# Side-chain substitutions in a minibinder against GrdX

The target is the GrdX protein from Bacillota.

Target sequence: MIITNNEKVYDKYKDKTNIIFVQGGFKDVLVKTRDKIHEGHELLTHPLSSSVKPNETPFKSVMISDDKRSLNLDSLYIIENSIMTYDNFSKHKFGMMTDQITEDFKLIDLTVLESALNI

Starting minibinder: QDIYEEFLEFLKAFRRILKYYFGEGDSEEFNELEKEINEAIDKLNSGEYSEREARKYHKKMIKKLAKLFQ

Folding the sequences together gives this model.
């Protein structure tokens, strides 16, 4: 199942896989992912992947298991560290984005998701 | 879906994003990456890539971008 705030990801995959569209920002996707981990879903992709400034893109897509099992502690540790890392970087606010840059970030998020899924 | 069009659209988006983050900064890594992107765009526009090469270099550049945002 995909958790995303990216309409390009939603539009492409809404008829192909289970998908949750999150109204909100990058952190709202991370928080929704944490809620699903507490319900017994496992991470299938890393929720935060950055060598530099993860808070400079507004879009995030995460894949989790469709199945619910007991709480996966590795997934919980990863998502909690990802939220903490995002909060540390979010103190560095960036300016307004043009429509073109916004669309570029949507495309990049989709492309990175597909690469992580080997599709 | 035309792999040449997909690769070109990706490269242009990547170049715009690099300029957004780094601007005209003095990062040697950014400059080298921008040069690599520009060369790939030139080769696409000149028809130098086979379909196989375009797919290969598209995947390579996706990995570079993913590493930057991972």

All structures and effects on binding described here are computed predictions, not measurements.

## 1. R16W

The starting design is the first template, the best design so far against which substitutions are judged. Its R16, in helix 1, lies against target Q100 and D104 and forms a salt bridge with the latter. Per the model, R16W probably lowers affinity sharply.

The variant cannot be placed on the target with confidence. Tryptophan cannot pair with a carboxylate as arginine does, so the lost bridge is a plausible cause, as is the ring's bulk.

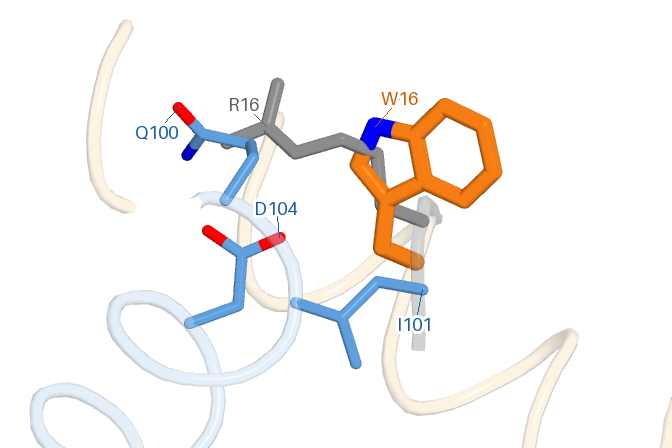
R16W near target Q100, I101 and D104, with the old side chain gray, the new one orange and target residues blue. These views use one predicted model apiece and draw its polar contacts as dashes; the text follows the consensus of the predictions, so the two can differ.

## 2. I17M/L65I

Binder I17, in helix 1, touches target D104, F105 and I108, while L65, in helix 3, also meets I108. Relative to the template, I17M/L65I weakens the predicted association.

M17 trades target D104 for V52, and I65 still reaches I108. A flexible methionine or a branched isoleucine may fit this hydrophobic patch less snugly, but their effects cannot be separated.

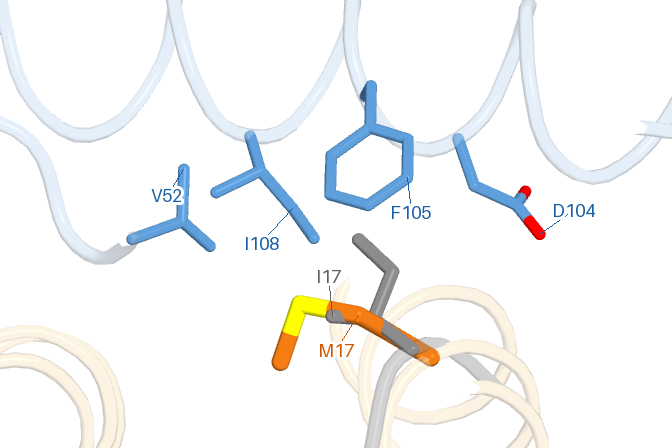
I17M with target V52, D104, F105 and I108.

## 3. Y21L/L65Y

Binder Y21, in helix 1, rests on target F105, and L65 on I108. For Y21L/L65Y, the predicted call is no difference.

L21 only grazes target E56 and F105, whereas Y65 spans V52 and I108, and binder A13 also reaches I108. A loss at one position may offset a gain at the other. Neither substitution is kept.

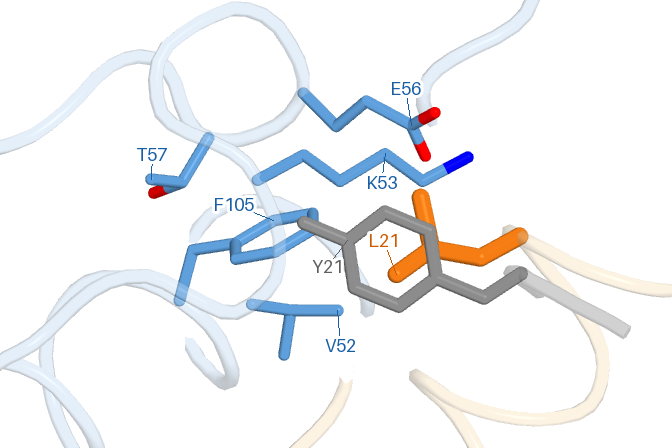
Y21L with target V52, K53, E56, T57 and F105.

## 4. E6K

Binder E6, in helix 1, has no persistent contact with the target. With E6K, the binder is expected to bind more avidly than the template.

The contacts do not explain this, since K6 sits near target K12, another positive charge. A broader electrostatic effect of reversing the charge is possible. E6K enters the template.

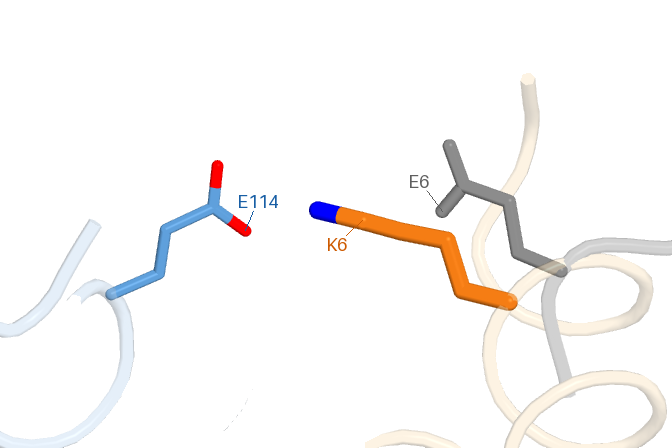
E6K with target E114.

## 5. Y20H

Binder Y20, in helix 1, covers target M97, I101 and F105 and hydrogen-bonds to the backbone of G95. The Y20H variant's affinity is estimated to be lower than the template's.

H20 retains only I101. Binder I17 also loses target I108, and binder I62 loses S115. Histidine is probably too short to reach the target loop around G95, so Y20 stays.

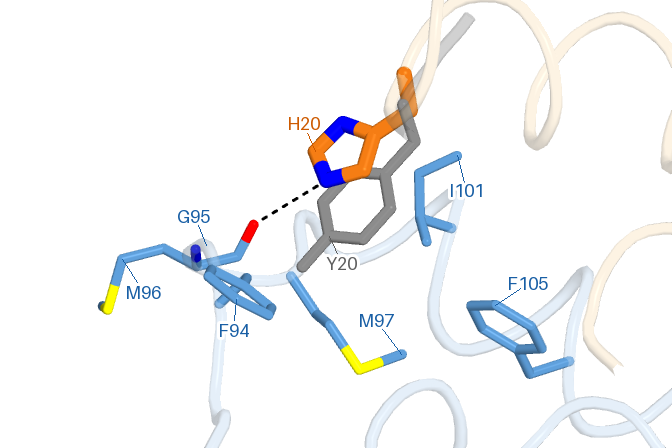
Y20H with target F94, G95, M96, M97, I101 and F105.

## 6. E9D/L65Y

Binder E9, in helix 1, leans on target L107, and L65 on I108. Versus the template, the E9D/L65Y variant is predicted to be the stronger binder.

The shorter D9 hardly reaches L107, while Y65 keeps I108. Binder A13 gains target I108, I17 gains I101, and Q70 forms a backbone hydrogen bond with S49. The larger ring may help seat the binder, although this round alone cannot assign credit. Both substitutions are carried forward.

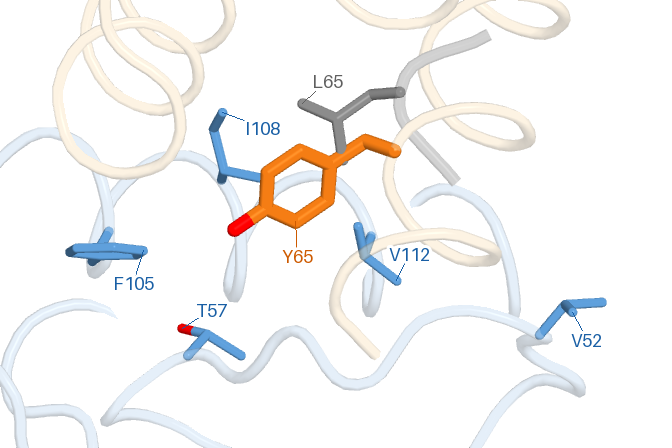
L65Y with target V52, T57, F105, I108 and V112.

## 7. F10T/I17Y

In helix 1, binder F10 contacts target I108 and T111, and I17 contacts I101, D104, F105 and I108. Per the model, F10T/I17Y probably reduces affinity severely.

T10 keeps only T111, and Y17 only F105 and I108. Binder F14 now touches I108, but Y65 loses it, and Y21 loses target E56 and F105. Shrinking one central side chain while enlarging another likely upsets the fit against the target helix, with either or both responsible.

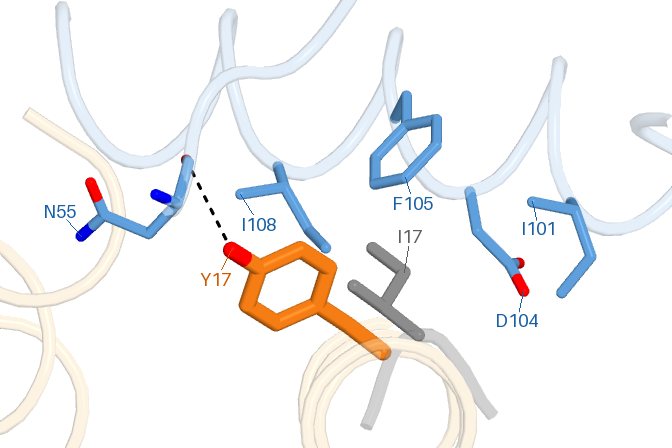
I17Y with target N55, I101, D104, F105 and I108.

## 8. D9E

Binder D9 only brushes target L107, and D9E restores the starting residue. Relative to the template, it leaves the predicted association essentially unchanged.

E9 regains L107, so this contact appears to matter little. The reversal also points to L65Y as the source of the gain in round 6, which suggests that Y21L masked a similar benefit in round 3. The template retains D9.

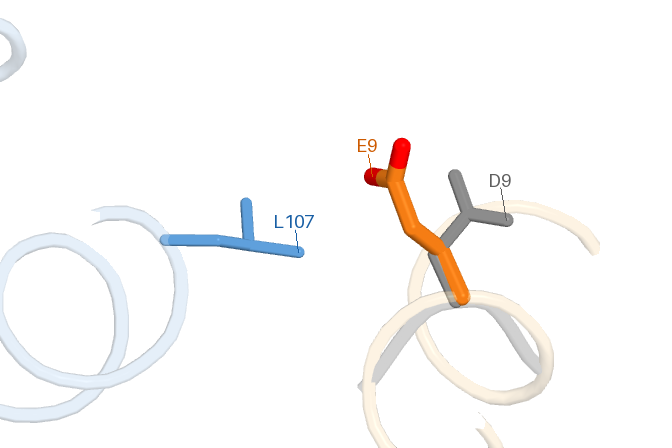
D9E beside target L107.

## 9. Q70N

The binder's C-terminal Q70 touches target V112 and hydrogen-bonds to K60 and, backbone to backbone, to S49. For Q70N, the model's call is no difference.

N70 preserves both bonds and adds another with S49, but loses V112. The shorter amide seems able to do the same polar work. Q70 remains.

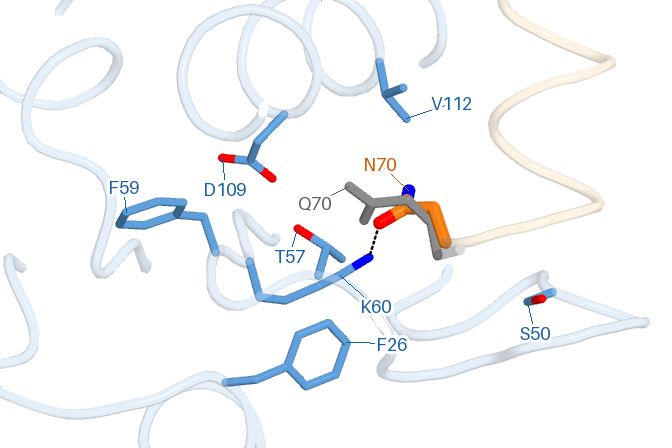
Q70N with target residues including S50, T57, K60, D109 and V112.

## 10. E29L

Binder E29, in helix 2, makes no lasting target contact. The E29L binder is expected to bind about as avidly as the template.

L29 makes none either, which probably explains the tolerance. Binder K67 and L68 gain contacts along target S50 to V52 without evident benefit, and the substitution is not adopted.

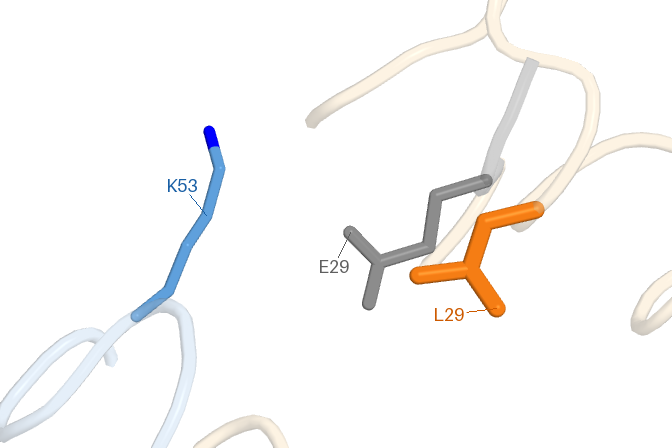
E29L with target K53.

## 11. L68S

Binder L68, in helix 3, has a backbone hydrogen bond with target N55. The L68S variant's affinity is estimated to be close to the template's.

S68 has no stable contact, binder Q70 loses target S49 and V112, and I17 loses I101. The contacts do not explain why these losses cost so little, although the leucine side chain appears dispensable here. The template is unchanged.

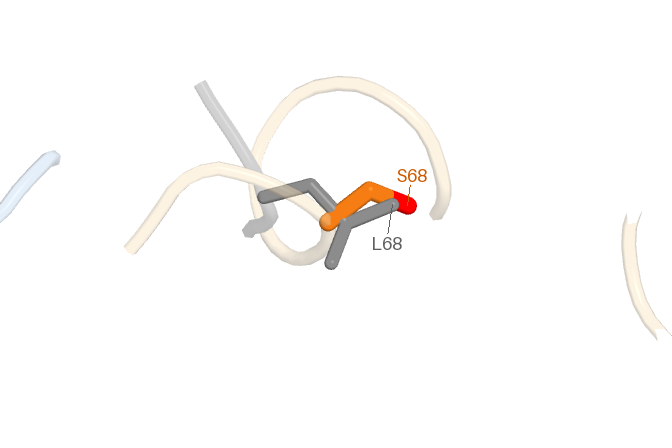
L68S, with the old binder superposed on the new pose and no target residue near enough to draw.

## 12. Y20R

Binder Y20 now lies against target F94, M97, I101 and F105, still bonded to the G95 backbone. Versus the template, the modelled Y20R variant is probably the stronger binder.

R20 keeps I101, hydrogen-bonds to the backbones of G95 and M96, and forms a salt bridge with target E56. Binder Y21 gains target N55, and F22 gains K53. Together with Y20H, this suggests that reach and hydrogen-bond donation matter more here than a ring, with the positive charge a likely further advantage. Y20R joins the template.

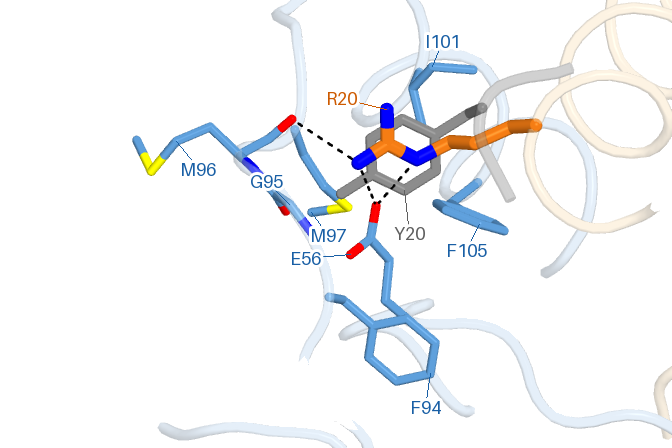
Y20R with target E56, F94 to M97, I101 and F105.

## 13. F14L/A66Y

Binder F14, in helix 1, has only slight contact with target I108, as does A66, in helix 3, with V52. Per the model, F14L/A66Y probably lowers affinity.

L14 remains marginal, while Y66 meets target L48, S49 and V112 and bonds to the loop backbone. However, binder L68 and F69 lose target K53, and Y21 loses a hydrogen bond to E56. The tyrosine may displace existing contacts, or the leucine may alter the binder's own packing. Both are discarded.

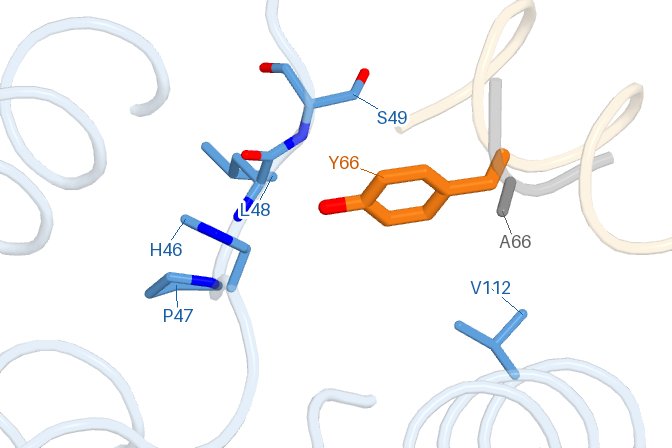
A66Y with target H46, P47, L48, S49 and V112.

## 14. I62V/Y65W

In helix 3, binder I62 contacts target T111, V112 and S115, while Y65 touches I108 and V112 and hydrogen-bonds to N55. Relative to the template, I62V/Y65W weakens the modelled association.

V62 loses S115. W65 rests on F105 and I108 without the N55 bond, and binder R20 loses its links to E56 and G95. The bulkier ring, lacking a hydroxyl, may disturb this polar network, but the valine could also contribute.

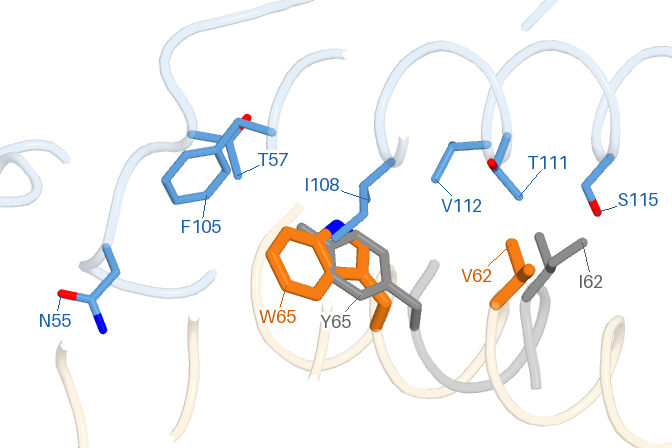
I62V/Y65W with target N55, F105, I108, T111, V112 and S115.

## 15. I62V/F69G

Binder I62 has the same three partners, and F69, near the end of helix 3, lies across target K53 and N55. For I62V/F69G, the predicted call is worse.

Here V62 keeps all three contacts. G69 offers only a backbone bond to target S51, and binder Y21 loses N55, F94 and a hydrogen bond to E56. Removing the ring plausibly loosens the hold on this loop, although I62V, common to this round and round 14, cannot be excluded.

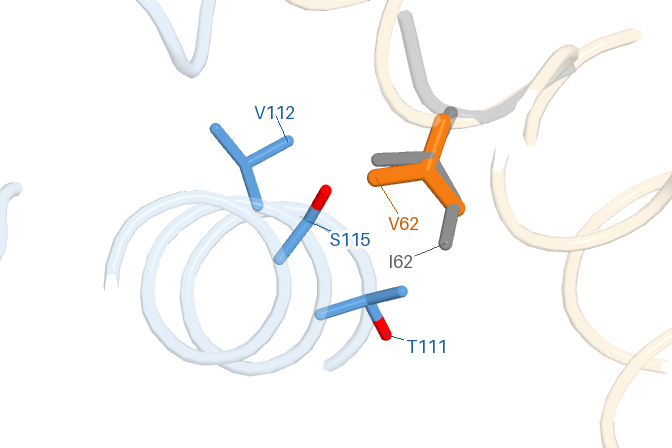
I62V with target T111, V112 and S115.

## 16. Q70W

Binder Q70 hydrogen-bonds to target K60 and the S49 backbone. With Q70W, the binder is expected to bind far less avidly than the template.

W70 loses both bonds and only skims target S50 to K53. Binder R20 and Y21 also lose links to E56, and Y21 to N55. Since asparagine is tolerated, the site probably suits a compact polar residue and cannot accommodate an indole.

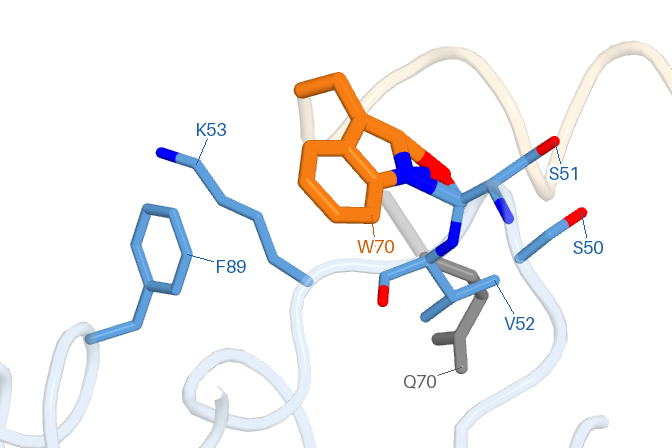
Q70W near target S50 to K53 and F89, with the old binder superposed on the new pose.

## The final design and what GrdX favors

The best design is the round 12 variant, E6K/E9D/Y20R/L65Y. Its interface is modelled with confidence, and it is predicted to bind far better than the starting design.

Final sequence: QDIYEKFLDFLKAFRRILKRYFGEGDSEEFNELEKEINEAIDKLNSGEYSEREARKYHKKMIKKYAKLFQ

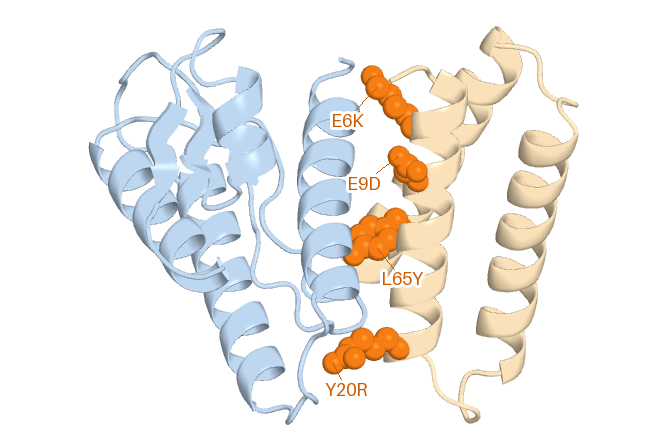
The final complex, with the target pale blue, the binder pale orange and side chains that differ from the start as orange spheres.

The predictions favor a hydrophobic center against target F105, I108, T111 and V112, supplied by binder F10, A13, I17, Y21, I62 and Y65. Tyrosine appears preferable to leucine at position 65, where it also bonds to target N55 in the final model. Evidence for the other central residues is less direct, since they are changed only in pairs or, for A13, not at all.

Around this center, the model favors arginine at binder position 16 for target D104, arginine at 20 for E56 and the G95 and M96 backbone, and a compact amide at 70 for S49 and K60. Binder Y21 and F69 cover the target loop from K53 to E56. Lysine is preferred to glutamate at position 6 for reasons the contacts leave open, while positions 9, 29 and 68 tolerate the substitutions tried.

The predictions argue most strongly against tryptophan at 16 or 70 and the F10T/I17Y pair. They also disfavor histidine at 20, and added bulk in helix 3 warrants caution where it displaces existing contacts with the target's loops.